Researcher: The target is a DUF1257 domain-containing protein from Cyanobacteriota, possibly just one domain of it: MSHLSILPTLFRDPETLAATLEAAGLVPLWGGVLQGFAEESQAVVLRVHLQGGGTLGWRRQPDGSLALVGDLQRLSRSRSLQALLARLTRAYAARSAVKDAQLQFEGTAHGPVHLSFSA

The starting design is a 65-residue minibinder: MSKSKHIIEAELYEDEDGNRVMEVTLKYDGKEYIQSSKVKDNKKSEKRAFRRLLQKHLEELEKDL

In silico complex, binder last:
């Protein structure tokens, strides 16, 4: 028996997050509902089923960010899950920076080009 | 600082043999990754090269994650 918790993340773009999850060997599923204790449920934009059981999801927040939805008790005591989330955060940041750089370059005029982007 | 930044820099130049070269540098976590490719003098070629070099950088980063 577990209850769902909602934790803030820096993720904002579901497409970039989905690509990040795929690269990490997970299968992103769009939409759906995570079930918690009793009748508790949370609608999510994106979710994944973890090896060994359990589901993580991401819910869009009013500020546009994607909050992590999942079993907080399992998260707090699992070093492998904490490591996975840290890895996803770094991989997402890299993909986001690459996407931003490509978009900015496509809008840049001709000539010698010195571009800096950060994520 | 709780998070490292990705800094991406691009330069277009001609080498000593007259080849047009695109060089893309990714800076992350105190490290610097450099990739380069010869390109044709048109925007289509430059856009494809930039995309490809960025993808190479992303692939290298993912090996280390």
């Amino acid at each position: 028996m577990s209850h769902l918790s909602i934790l803030p993340t820096l993720f904002r773009d579901p497409e970039t997050l989905a690509a990040t999850l795929e690269a990490a060997g997970l299968v992103p599923l769009w939409g759906g509902v995570l079930q918690g204790f009793a009748e508790e449920s949370q609608a999510v934009v994106l979710r994944v089923h973890l090896q060994g059981g359990g589901t993580l999801g991401w819910r869009r927040q009013p500020d546009g960010s994607l909050a992590l939805v999942g079993d907080l008790q399992r998260l707090s005591r699992s070093r492998s899950l904490q490591a996975l989330l840290a890895r996803l955060t770094r991989a997402y940041a890299a993909r986001s920076a690459v996407k931003d750089a490509q978009l900015q370059f496509e809008g840049t005029a001709h000539g010698p080009v010195h571009l800096s982007f950060s994520a | 600082m709780s998070k490292s930044k990705h800094i991406i820099e691009a330069e277009l130049y001609e080498d000593e043999d007259g080849n047009r070269v695109m060089e893309v540098t990714l800076k992350y976590d105190g490290k610097e990754y450099i990739q380069s490719s010869k390109v044709k003098d048109n925007k289509k070629s430059e856009k494809r090269a930039f995309r490809r070099l960025l993808q190479k950088h992303l692939e290298e980063l993912e090996k280390d994650l």

Where does it sit?

Modeller: On a target helix spanning R87 to Q102, the loop from F105 to G111, and the strand from P112 to A119. The binder's first strand places H6 and I8 against that helix, while its own helix contributes F50, L54 and L58. All structures and binding effects here are model predictions, not experimental findings.

Researcher: Is there any binding benefit from the first round, L54F with E62F?

Modeller: None, the pair is a predicted liability. In the binder's helix, L54 rests against the target's V98 and Q102, and E62 forms a salt bridge with its R95. Phenylalanine adds bulk at one position and removes the charge at the other. The variant has no reliable pose, and neither mutation can be singled out.

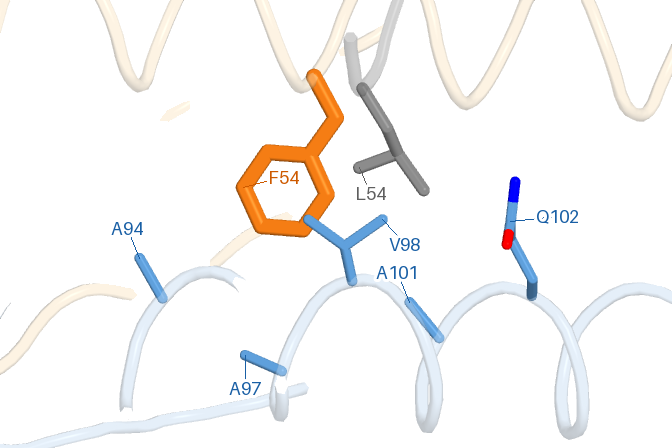
L54F near the target's V98 and Q102, with the old side chain gray, the new one orange and target residues blue. In every panel, a dashed line is a polar contact in that particular model; the text goes by what most predictions agree on, which may be fewer bonds.

Researcher: Does F50W reduce binding to the target?

Modeller: Yes, it is predicted to. The binder's F50 lies against the target's A101, Q102 and F105. Tryptophan's larger ring may not fit there, though without a trustworthy pose that is only an inference.

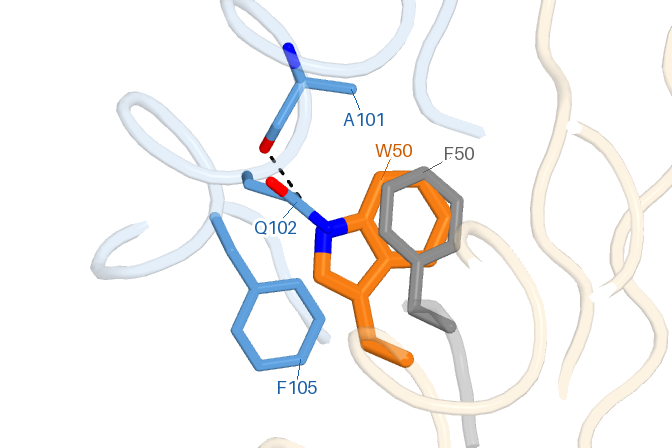
F50W with the target's A101, Q102 and F105.

Researcher: How should E62W alone rank against the baseline?

Modeller: Below it in predicted binding, again with no dependable pose. Tryptophan cannot make a salt bridge to the target's R95. Both aromatic replacements give up that charge pairing, which suggests it matters.

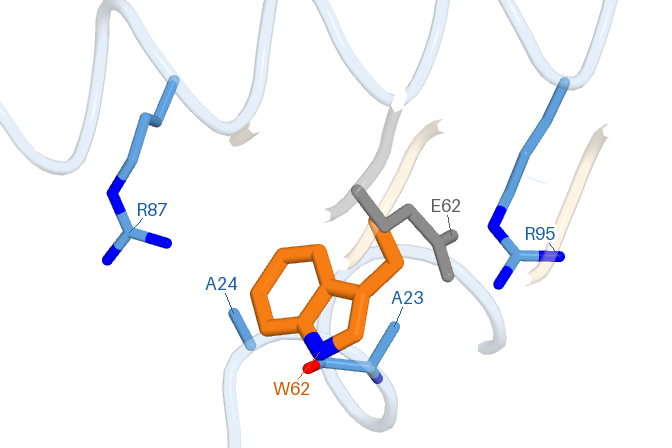
E62W with the target's R87 and R95.

Researcher: Any benefit from H6F with E46Y?

Modeller: Yes, a large predicted benefit, and the pair enters the baseline. On the binder's first strand, F6 keeps histidine's contacts with the target's A93, A94 and A97, reaches A119, and makes a backbone hydrogen bond with F117. A nonpolar ring plausibly suits that alanine-rich surface better. In the binder's helix, Y46 stays against the target's F105 and exchanges H110 for G107, setting a ring beside a ring where there was a charge. Binder L54 loses touch with the target's Q102. The credit belongs to the two mutations jointly.

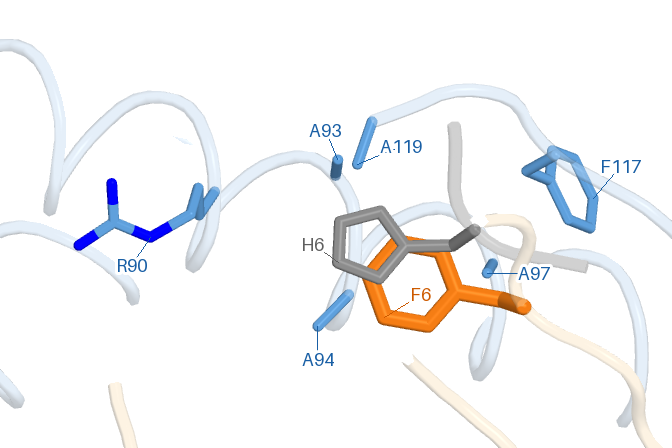
H6F with the target's A93, A94, A97, F117 and A119.

Researcher: Does F50Y reduce binding?

Modeller: Yes, sharply, according to the prediction. Y50 still meets the target's A101, Q102 and F105, and binder K5 gains its S116. But the binder loses the I8 backbone hydrogen bond to the target's L115, along with the F6 contact with A119 and the Y46 contact with G107. Given the tryptophan result, I infer that this spot has little room for anything beyond phenylalanine.

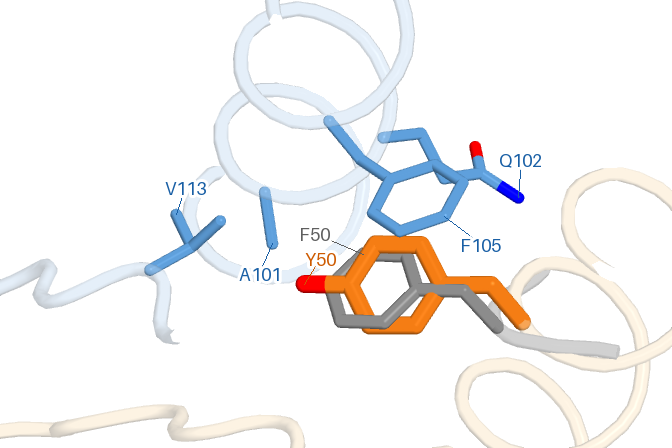
F50Y with the target's A101, Q102, F105 and V113.

Researcher: Where does I7M rank?

Modeller: Far below the baseline in predicted binding. The binder's I7 only grazes the target's H114, L115 and S116. Methionine brushes just L115 and S116, and binder F6 loses the target's A119. Those contacts hardly explain such a drop. Isoleucine's branched side chain favors a strand conformation, so it may help hold the binder's edge in shape.

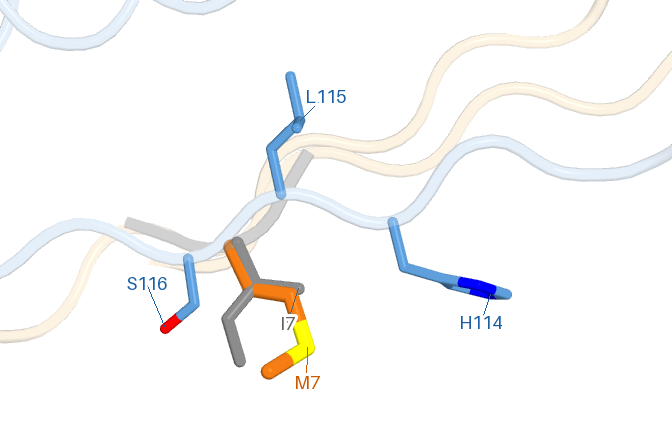
I7M with the target's H114, L115 and S116.

Researcher: Is anything gained from A10T?

Modeller: No, it is expected to weaken binding. In the binder's first strand, A10 sits lightly against the target's G111, P112 and V113. Threonine hydrogen-bonds to the V113 backbone through both its own backbone and its side chain, while binder Y46 loses the target's G107. Perhaps the larger side chain disturbs the fit by the loop. Added hydrogen bonds do not guarantee a better design.

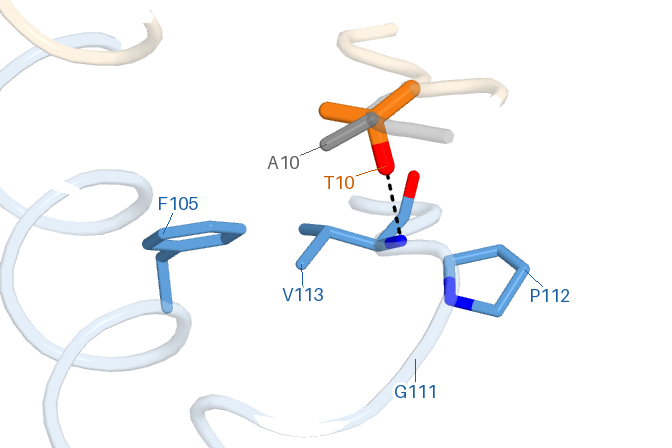
A10T with the target's G111, P112 and V113.

Researcher: Does L65F weaken binding?

Modeller: Yes, in the prediction it does. The binder's last residue, L65, touches the target's R90 and A91, and phenylalanine extends that to R87 and A94. Binder K3 also picks up the target's S118, but F6 loses A119 and Y46 loses G107. The wider contact at the tip may come at the expense of the fit elsewhere.

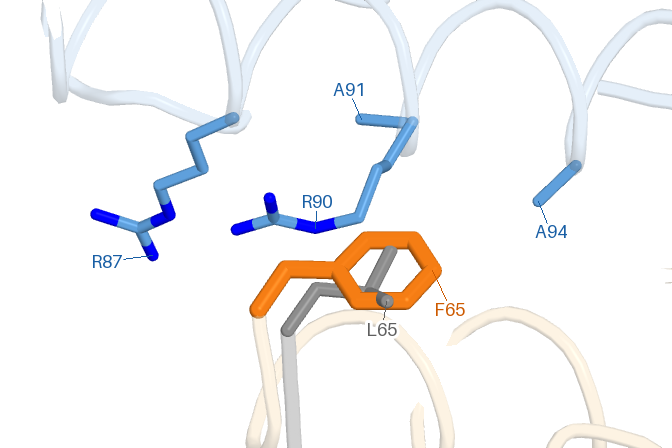
L65F with the target's R87, R90, A91 and A94.

Researcher: How does L58F compare with the baseline?

Modeller: Its predicted binding is far weaker. L58, in the binder's helix, nestles against the target's A94, R95 and V98. The variant adopts a different pose, with F58 over at the target's F105, T108 and A109. That suggests the original site accommodates leucine more easily than a rigid ring.

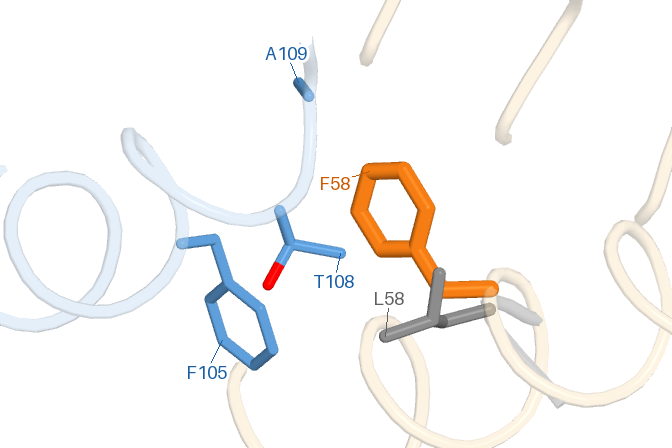
L58F with the target's F105, T108 and A109, the old binder laid onto the new pose.

Researcher: Any benefit when L58F comes with L12F?

Modeller: None, the pair is a large predicted liability. F58 now stays on the target's A94, R95 and V98. In the binder's first strand, position 12 moves from the target's A109 to G111 and P112. Binder Y46 loses the target's G107, and K47 loses its F105. L58F fares badly alone, so it could account for this, and the effect of L12F stays unresolved.

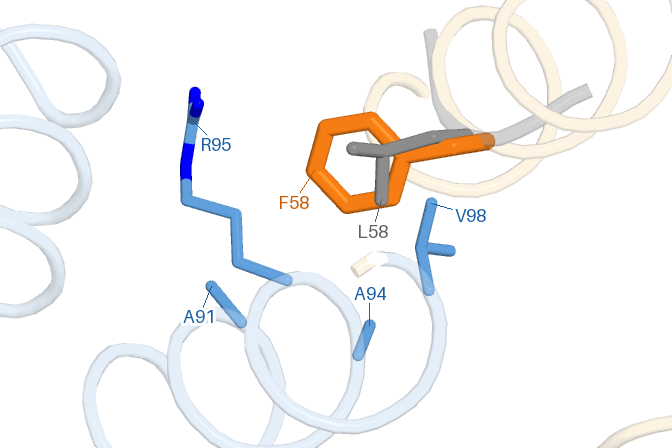
L58F with the target's A94, R95 and V98.

Researcher: Does L12Y reduce binding?

Modeller: No, it increases predicted binding and joins the baseline. Where leucine touches the target's A109, tyrosine lies against G111 and P112, and binder A10 gains contact with the target's V113. Glycine and proline offer good surfaces for a flat ring, which may explain the gain.

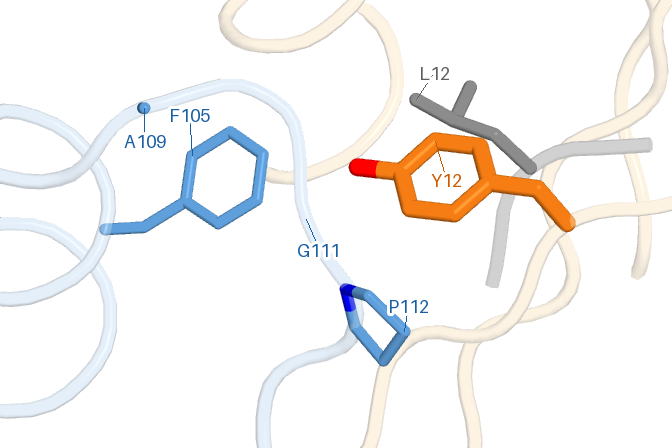
L12Y with the target's A109, G111 and P112.

Researcher: How should K3E be ranked?

Modeller: Level with the baseline in predicted binding, so it is not kept. K3, in the binder's opening loop, touches the target's A119, whereas glutamate only skims S118. Binder K47 also loses the target's E106. Reversing this charge seems to matter little.

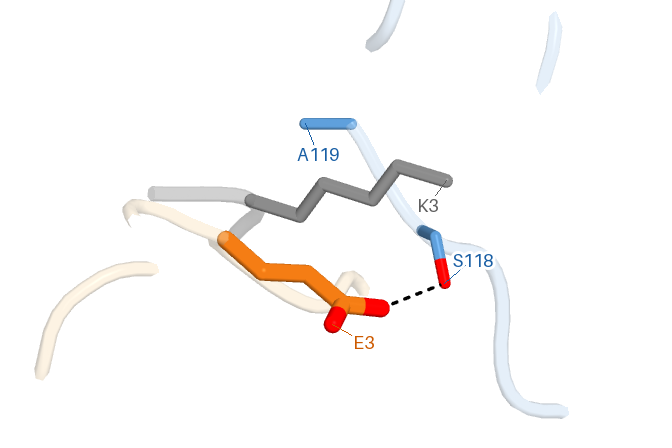
K3E with the target's S118 and A119.

Researcher: Does E9T bring any benefit?

Modeller: No predicted benefit, no harm, and E9 stays. On the binder's first strand, glutamate both touches and hydrogen-bonds to the target's H114. Threonine keeps only the contact, and binder A10 loses the target's V113. The hydrogen bond appears dispensable, or threonine's preference for strands may compensate.

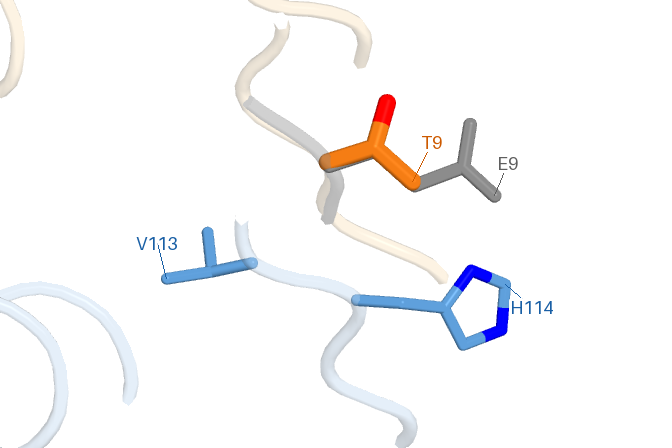
E9T with the target's V113 and H114.

Researcher: Does S4Q cost any binding?

Modeller: No, predicted binding improves, and it goes into the baseline. S4, early in the binder's first strand, has a backbone hydrogen bond with the target's A119. Glutamine keeps it and also reaches the target's R90 and A93. Its length probably lets one residue engage both the target's strand and its helix.

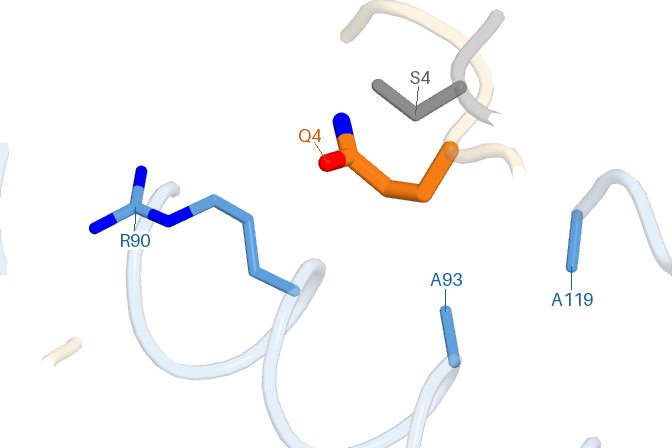
S4Q with the target's R90, A93 and A119.

Researcher: Where do K5H and R51K rank together?

Modeller: About even with the baseline in the prediction, so neither is carried forward. Binder K5 has only glancing contact with the target's S116, F117 and S118, while histidine hydrogen-bonds to S118. In the binder's helix, K51 keeps arginine's charge and its contact with the target's Q102, but loses a backbone hydrogen bond to it. The changes could cancel, or both could be minor.

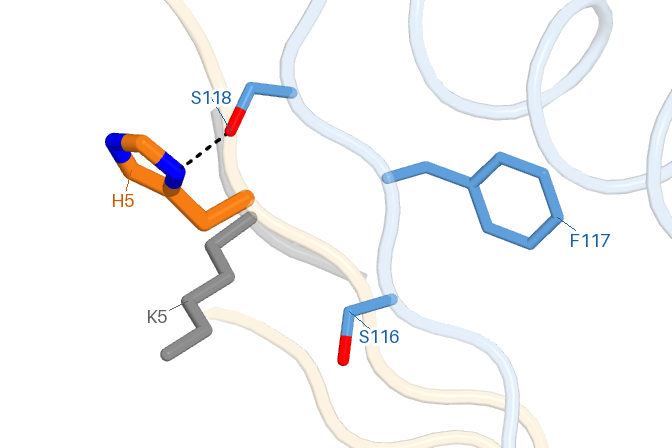
K5H with the target's S116, F117 and S118.

Researcher: Any benefit from K3E with R51K?

Modeller: Neither benefit nor harm is predicted, and the baseline stands. This time binder E3 touches the target's A119 just as lysine does, and K51 retains both the contact and the backbone hydrogen bond with the target's Q102. Both positions look tolerant of these swaps.

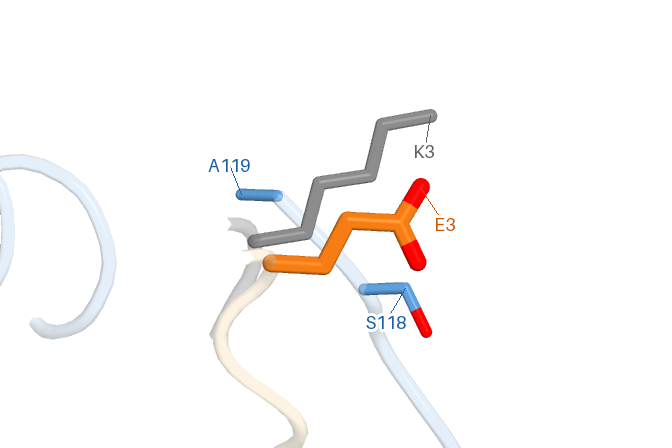
K3E with the target's S118 and A119.

Researcher: Does F6Y reduce binding?

Modeller: Yes, the predicted loss is large. Y6 keeps the target's A93, A94 and A97 and the backbone bond with F117, and now also presses against F117. Binder Y12 and Y46 gain the target's H110. However, binder Q4 loses the target's A93, K47 loses F105, and R51 loses its backbone bond to Q102. The hydroxyl is probably unwelcome on this nonpolar surface, which also fits the gain in the round that replaces polar histidine.

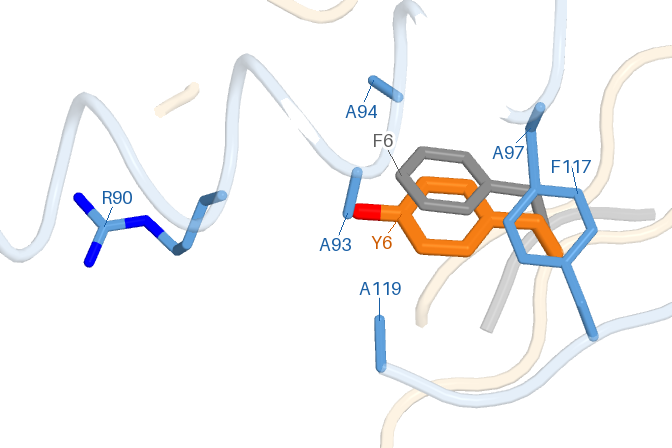
F6Y with the target's A93, A94, A97 and F117.

Researcher: Which design is best overall?

Modeller: The one carrying S4Q, H6F, L12Y and E46Y: MSKQKFIIEAEYYEDEDGNRVMEVTLKYDGKEYIQSSKVKDNKKSYKRAFRRLLQKHLEELEKDL

Its predicted binding is far better than the starting design's, and the modelled interface is confident. In this final model, binder Y12 touches the target's A109 and hydrogen-bonds to the T108 backbone, so its exact placement varies between predictions.

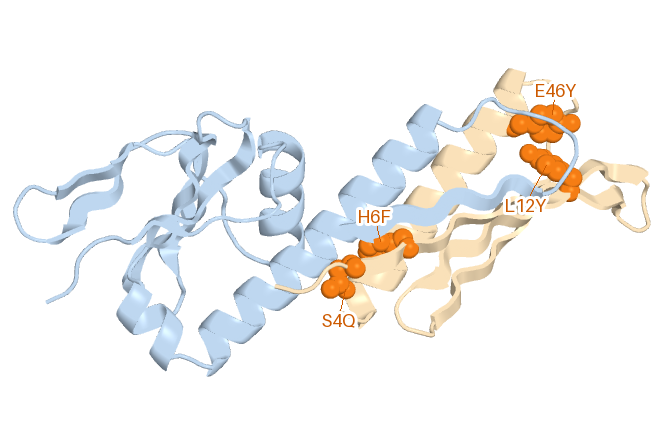
The whole final complex, with the target pale blue, the binder pale orange and the side chains that differ from the start as orange spheres.

Researcher: What does this target want from a binder?

Modeller: The predictions favor a strand that pairs with the target's edge, through backbone hydrogen bonds from binder positions 4, 6, 8 and 10 to the target's A119, F117, L115 and V113. Along it, they favor glutamine at 4 to reach the target's helix, phenylalanine at 6 on the alanine patch, isoleucine at 7 and a small alanine at 10. Tyrosines at 12 and 46 suit the target's loop, although Y46 is only assessed together with F6.

On the binder's helix and tip, they favor keeping F50 beside the target's F105, leucines at 54, 58 and 65, and E62 paired with the target's R95, though the evidence for L54 comes only from a double mutation. Positions 3, 5, 9 and 51 tolerate the swaps tried. The things to avoid are an added hydroxyl on the rings at 6 and 50, larger aromatics at 50, 58 and 65, and an aromatic in place of the charge at 62.